# Designing a minibinder against an IS200-like transposase domain

The target is a transposase IS200-like domain-containing protein from an Ignavibacteria bacterium.

Target sequence: MTTRKLQPNTNTFYFITFTCYEWISLFEITNLYNYIYECFDHLELQRIYNCGYVIMPNHLHMLVYMAHTERTINKIIGESKRFMAYEIVNRLKKLSRFDLLNVLGESVTQHERRRSTMYLDHRKTLKK

Starting binder sequence: MRRYPDSRFEAEELPDGRYEFALFVFDEDGELIYAIHGVRRDGETPEQAREILERFLEALLEQ

All structures and binding outcomes here are computed predictions, with no experimental measurements behind them.

## The third strand and the facing helix

The first variant is Gly38→Asn/Arg41→Glu/Arg55→Gly. In the starting binder, our baseline, Gly38 on the third strand grazes target Cys51 and Gly52. Arg41, in the following loop, hydrogen-bonds to the target's Asn50 backbone and rests against its Cys51, while helical Arg55 has no lasting contact. Predicted binding comes out worse, with no reliable placement on the target. Glutamate cannot donate arginine's hydrogen bond and glycine tends to destabilize helices, so several causes are plausible.

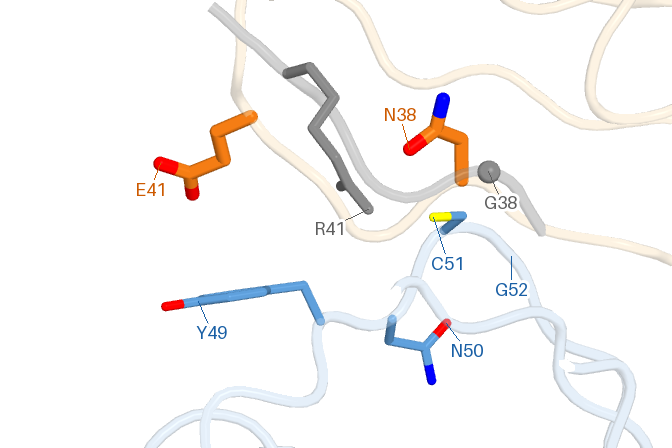
Arg41→Glu and Gly38→Asn overlaid on the baseline pose near target Asn50 and Cys51, with old side chains gray, new ones orange and target residues blue. In every panel, a dashed line is a polar contact in that particular model; the text counts only contacts that most of the models share.

Phe56→Val changes a binder helix residue nestled among target Phe15, Gly52, Tyr53, Val54, His61, Met62 and Leu63. This variant is predicted to underperform the baseline. Its binding geometry is uncertain; valine is probably too small to fill the largely hydrophobic site.

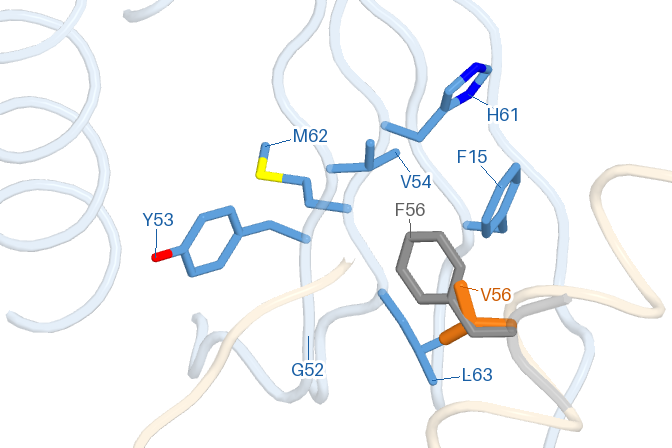
Phe56→Val overlaid on the baseline pose near target Phe15, Val54 and Leu63.

In Val39→Ile/Arg41→Gln/Glu62→Gly, the binder's Val39 starts against target Asn50, Cys51 and Tyr53, Arg41 bonds to the Asn50 backbone, and helical Glu62 has no stable partner. Computed binding strength is lower than the baseline's. No dependable complex emerges, and the substitutions cannot be judged separately.

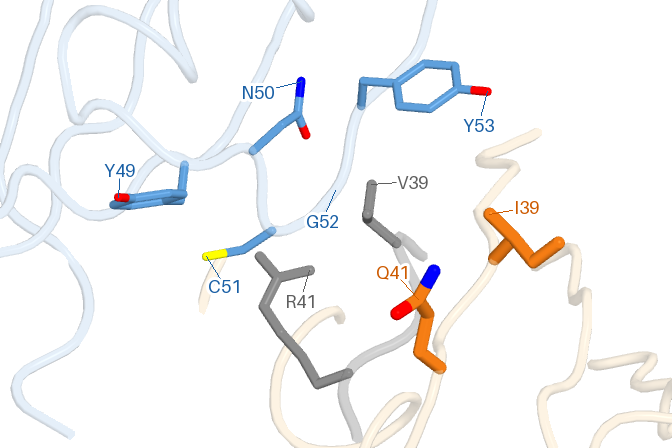
Arg41→Gln and Val39→Ile overlaid on the baseline pose near target Asn50, Cys51 and Tyr53.

Gly38→Ile adds a branched side chain where the binder only brushes target Cys51 and Gly52. The prediction is worse than for the baseline, and the binder's position becomes unclear. Isoleucine may crowd its neighbors as they stand.

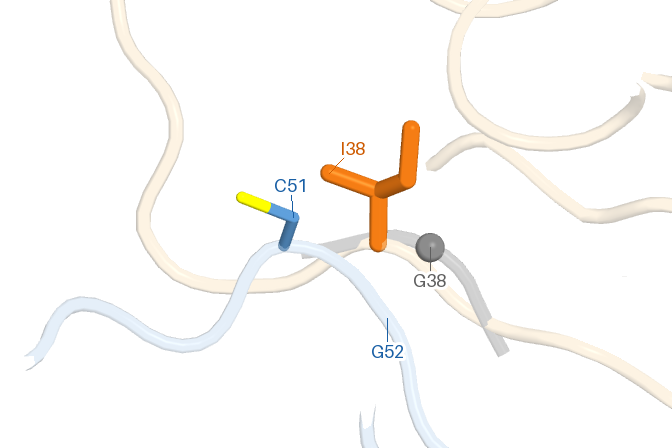
Gly38→Ile beside target Cys51 and Gly52.

Arg55→Ile replaces a charged binder helix residue that has no persistent target contact. This binder outperforms the baseline in the prediction and takes its place. Ile55 just reaches target Leu63, and binder Ile36 now lies against target Val54. A nonpolar side chain may suit the rim of this hydrophobic patch, though the direct contact is slight.

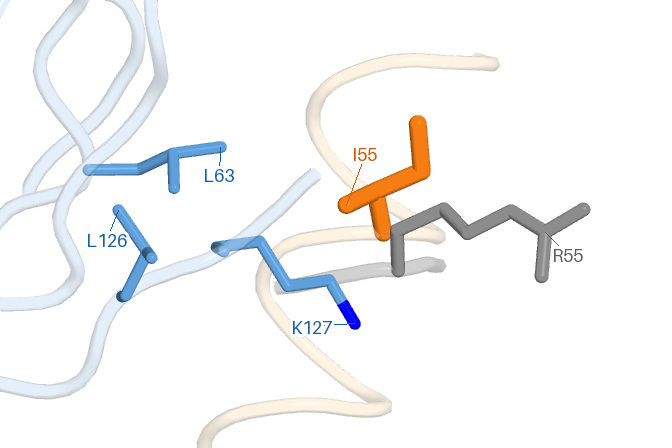
Arg55→Ile near target Leu63, Leu126 and Lys127.

## Around the target's Asn50–Val54 strand

Arg41→Tyr exchanges the binder side chain that hydrogen-bonds to the target's Asn50 backbone. Modelled binding strength falls far below the baseline's, without a trustworthy docking position. A rigid, neutral ring probably cannot reproduce arginine's flexible reach and charge.

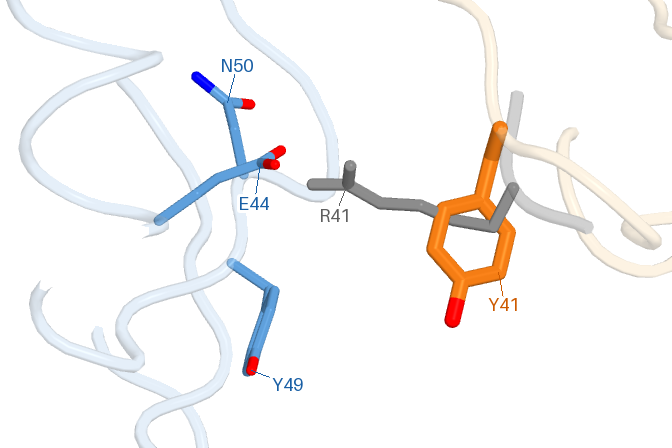
Arg41→Tyr overlaid on the baseline pose near target Glu44, Tyr49 and Asn50.

Tyr34→Thr/Arg41→Asp/Phe56→Ile alters the binder's third-strand contact with target Val54, its bond to Asn50 and its ring in the Phe15 site. Predicted binding is much worse, and placement is unresolved. Losing two aromatic rings and reversing a charge could each contribute.

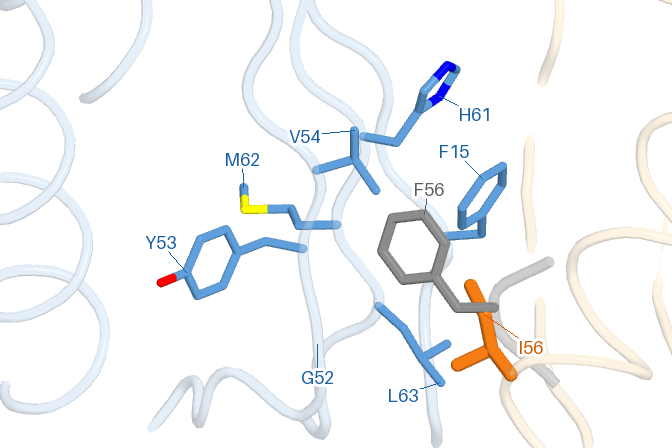
Phe56→Ile among target residues including Phe15, Val54 and Leu63.

Leu53→Trp enlarges a binder helix residue that skims target Cys51 and Gly52. The variant is expected to underperform the baseline by a wide margin. No convincing complex forms, perhaps because tryptophan is too bulky here.

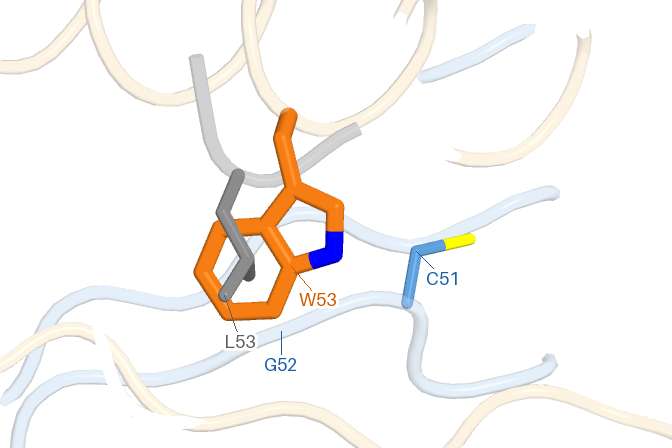
Leu53→Trp near target Cys51 and Gly52.

Next comes Glu20→Val/His37→Arg/Phe56→Val. Binder Glu20, on the second strand, has no regular contact; His37 lies against target Tyr53 and shares a backbone hydrogen bond with it; Phe56 occupies the hydrophobic site. Computed binding is far weaker than the baseline's, with no clear arrangement. Val56 is the natural suspect, having already lowered the prediction alone.

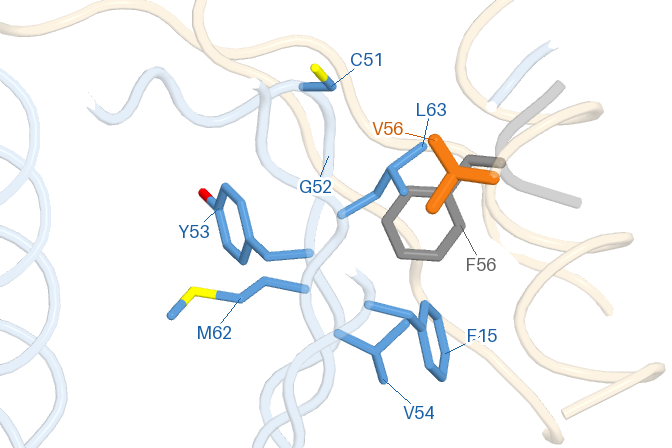
Phe56→Val near target Phe15, Tyr53, Val54 and Leu63.

Ile36→Trp changes the third-strand binder residue resting on target Val54. The prediction is much worse than for the baseline, and the binder finds no reliable seat. The large ring may obstruct the close approach of the two strands.

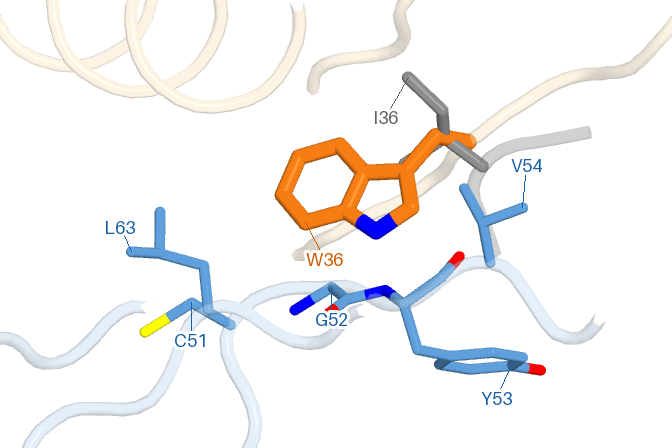
Ile36→Trp near target Tyr53, Val54 and Leu63.

Glu20→Val/Tyr34→His/Leu53→Glu replaces the binder's unengaged Glu20, its Tyr34 against target Val54, and its Leu53 at the edge of target Cys51 and Gly52. The variant is predicted to fall far short of the baseline. Its placement is uncertain. Burying a charge at position 53 could be costly, but that substitution is not isolated.

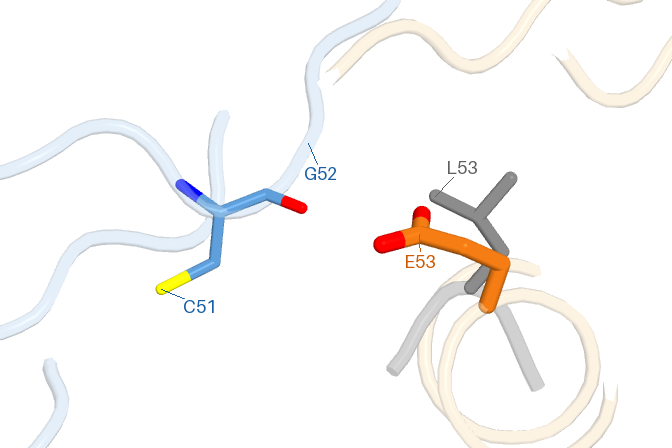
Leu53→Glu near target Cys51 and Gly52.

## The Phe15 patch and the target helix

Ala59→Leu enlarges a binder helix residue already touching target Phe15. Predicted binding strength is higher, making this the baseline. Leu59 keeps that contact and probably covers the ring more fully, while remaining a good helix former. The gain comes even though binder Arg41 loses its hydrogen bond to target Asn50 in this model.

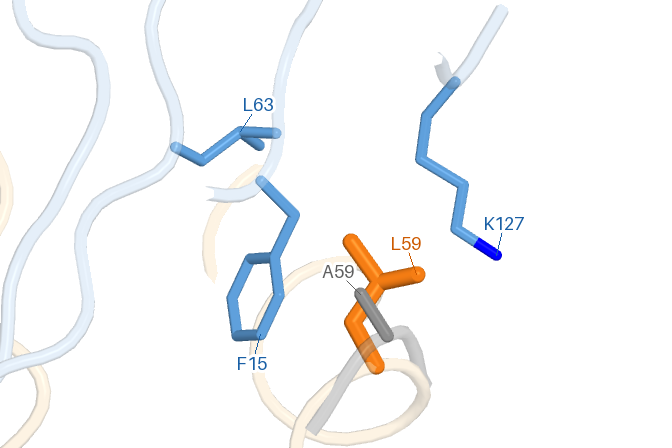
Ala59→Leu near target Phe15, Leu63 and Lys127.

In Asp16→Asn/Glu20→Val/His37→Arg, the binder's loop residue Asp16 and strand residue Glu20 start without lasting contacts, while His37 pairs with target Tyr53. The prediction is better, and all three substitutions enter the baseline. Arg37 preserves both the backbone bond and the packing with Tyr53, which Val20 now grazes.

Binder Leu14 and Arg18 settle against Tyr37 on the target's helix, Asn16 brushes it, and Arg18 forms a salt bridge with target Asp41. Meanwhile binder Val39 draws away from target Asn50 and Tyr53. Shedding negative charge may ease the approach to this acidic helix, though no single substitution can take the credit.

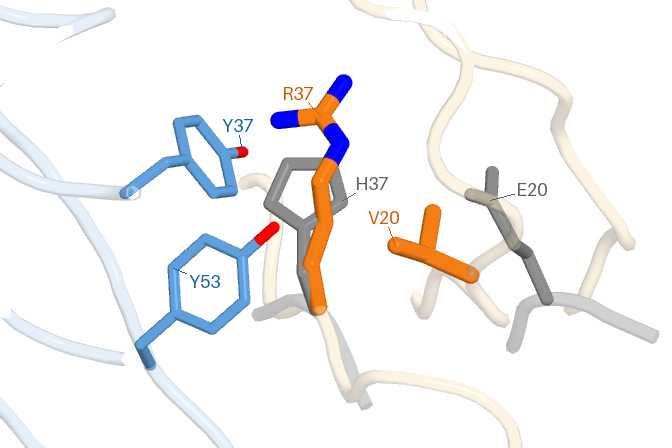
His37→Arg and Glu20→Val near target Tyr37 and Tyr53.

## Cys51 and the nearby acidic residues

Gly38→Ile/Ile52→Thr/Phe56→Val changes binder Gly38, lightly touching target Cys51 through Tyr53; helical Ile52, against target Cys51; and Phe56, in the hydrophobic site. This binder greatly underperforms the baseline in the model and lacks a dependable pose. Losing the Phe56 ring is again a likely cause.

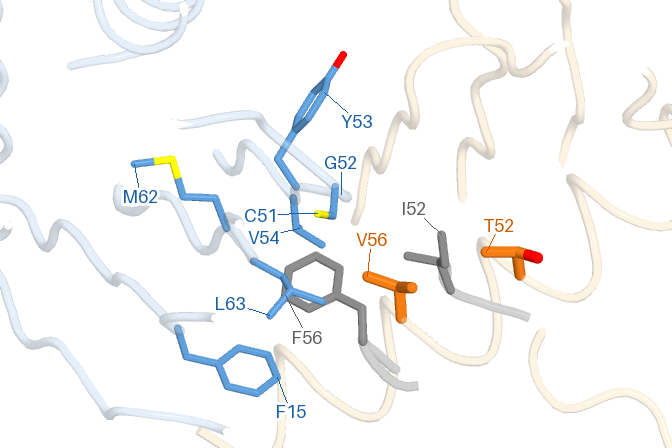
Phe56→Val and Ile52→Thr near target Phe15, Cys51 and Val54.

Arg18→Leu/Tyr34→Phe/Arg41→His replaces binder Arg18, which engages target Tyr37 and Asp41, and Tyr34, which meets target Val54. Arg41, in this baseline, bonds to target Asn50 again and forms a salt bridge with Glu44. Expected binding strength is far lower.

Phe34 keeps the Val54 contact, and His41 keeps the Asn50 bond while touching target Tyr49. However, both salt bridges vanish, and neither Leu18 nor Leu14 holds target Tyr37. Losing this grip on the target helix probably explains the drop.

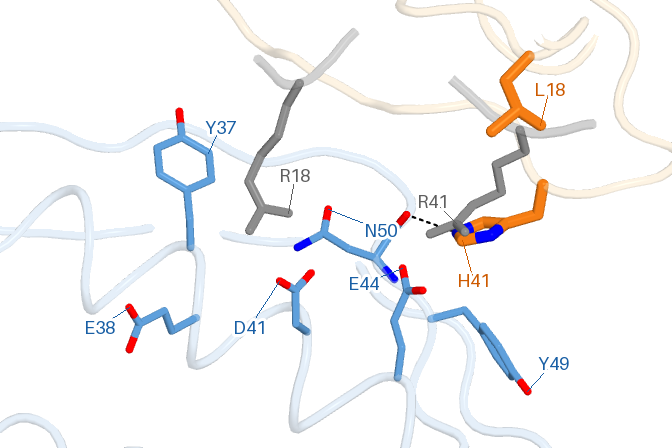
Arg41→His and Arg18→Leu near target Tyr37, Asp41, Glu44 and Asn50.

Gly38→Ile is now tried alone on the current baseline, where the glycine skims target Cys51 through Tyr53. Predicted binding is worse. Ile38 fits against Cys51, but binder Tyr34 loses target Val54, suggesting that the added bulk shifts the strand.

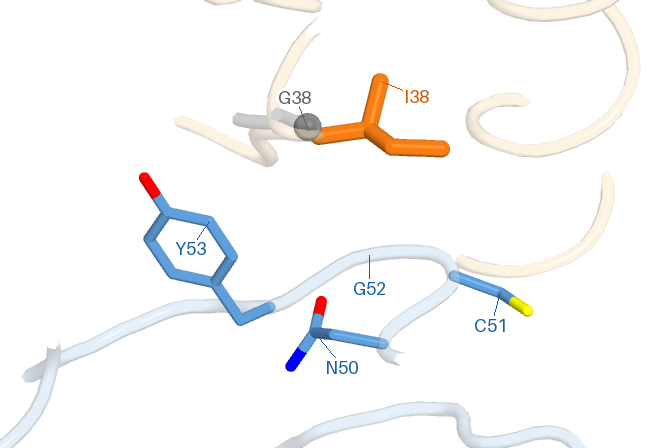
Gly38→Ile near target Asn50 through Tyr53.

Arg18→Gln/Tyr34→Trp/Arg41→Pro swaps the binder arginines paired with target Asp41 and Glu44, and the tyrosine on target Val54. The variant is predicted to underperform the baseline badly, with no credible placement. Neither glutamine nor proline can form a salt bridge, though the larger ring at position 34 may also matter.

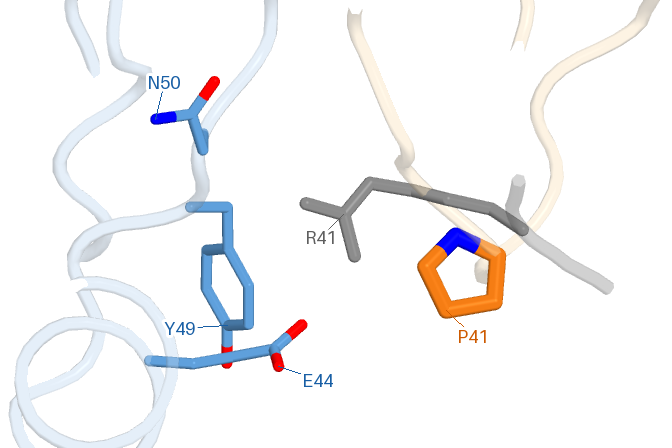
Arg41→Pro near target Glu44, Tyr49 and Asn50.

In Gly38→Ile/Val39→Glu/Ile52→Thr, binder Gly38 starts in light contact with target Cys51 through Tyr53, Val39 grazes Tyr53, and Ile52 meets Cys51. Computed binding strength is higher, and this becomes the baseline. Ile38 and Thr52 both contact target Cys51. Binder Leu59 gains target Leu63 and Leu60 gains Val54, while Tyr34 lets go of Val54.

Because Ile38 alone lowers the prediction, its effect evidently depends on its neighbors; the smaller Thr52 may make room for it. Glu39 sits near the like-charged target Asp41, so its contacts do not explain the gain.

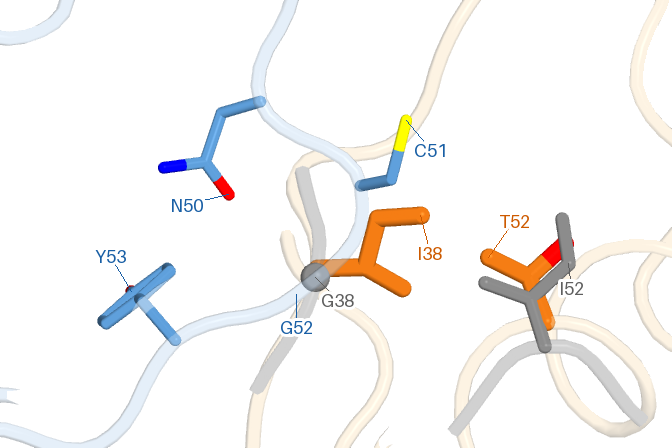
Gly38→Ile and Ile52→Thr near target Asn50 through Tyr53.

## The binder's N-terminal loop

Tyr4→Val changes a binder loop residue with no sustained target contact. Predicted binding is about equivalent, and the baseline is retained. Val4 also stays clear of the target, which probably explains the indifference.

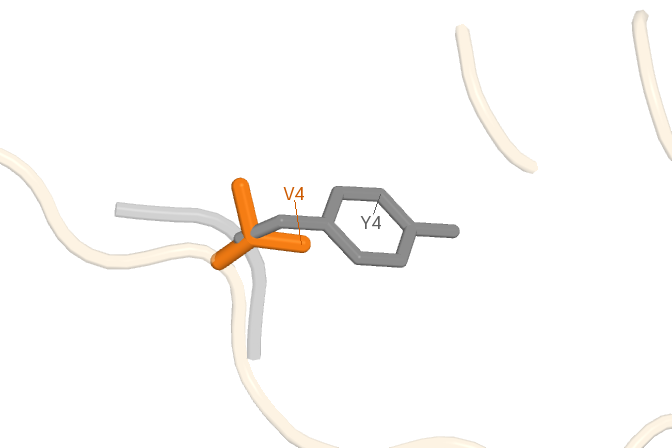
Tyr4→Val, with no target residue close enough to draw.

## What this target wants from a binder

The best design carries Asp16→Asn/Glu20→Val/His37→Arg/Gly38→Ile/Val39→Glu/Ile52→Thr/Arg55→Ile/Ala59→Leu. It is predicted to bind far better than the starting binder, with a confidently modelled interface.

Final binder sequence: MRRYPDSRFEAEELPNGRYVFALFVFDEDGELIYAIRIERRDGETPEQARETLEIFLELLLEQ

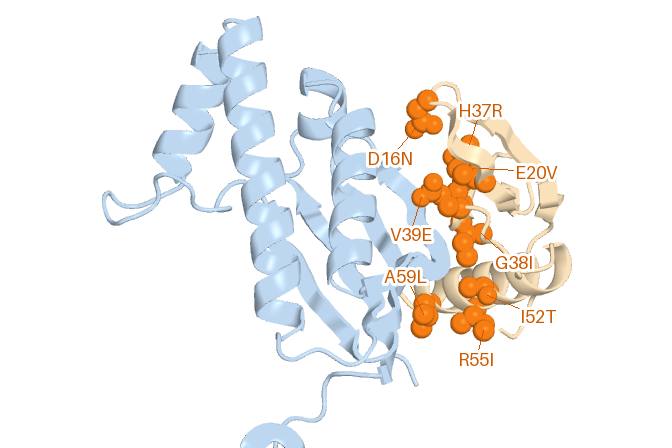
The whole final complex, with the target pale blue, the binder pale orange and side chains that differ from the start as orange spheres.

The predictions favor a hydrophobic helix face over target Phe15, Val54, His61 and Leu63: aromatic Phe56 at the center, Leu59 and Leu60 alongside, and nonpolar Ile55 at the rim. They also favor a binder strand paired with target Tyr53 through the backbone of position 37, with moderately sized Ile36 on target Val54. Along the target helix, the preferred arrangement puts binder Leu14 and Arg18 against Tyr37, with positive charges at binder positions 18 and 41 facing Asp41 and Glu44.

The predictions argue against shrinking Phe56, placing tryptophan at 36 or 53, or replacing Arg41, although most Arg41 replacements come with other substitutions. Near target Cys51, they favor Ile38 only in the company of Glu39 and Thr52, with Phe56 intact, so these positions are best designed together.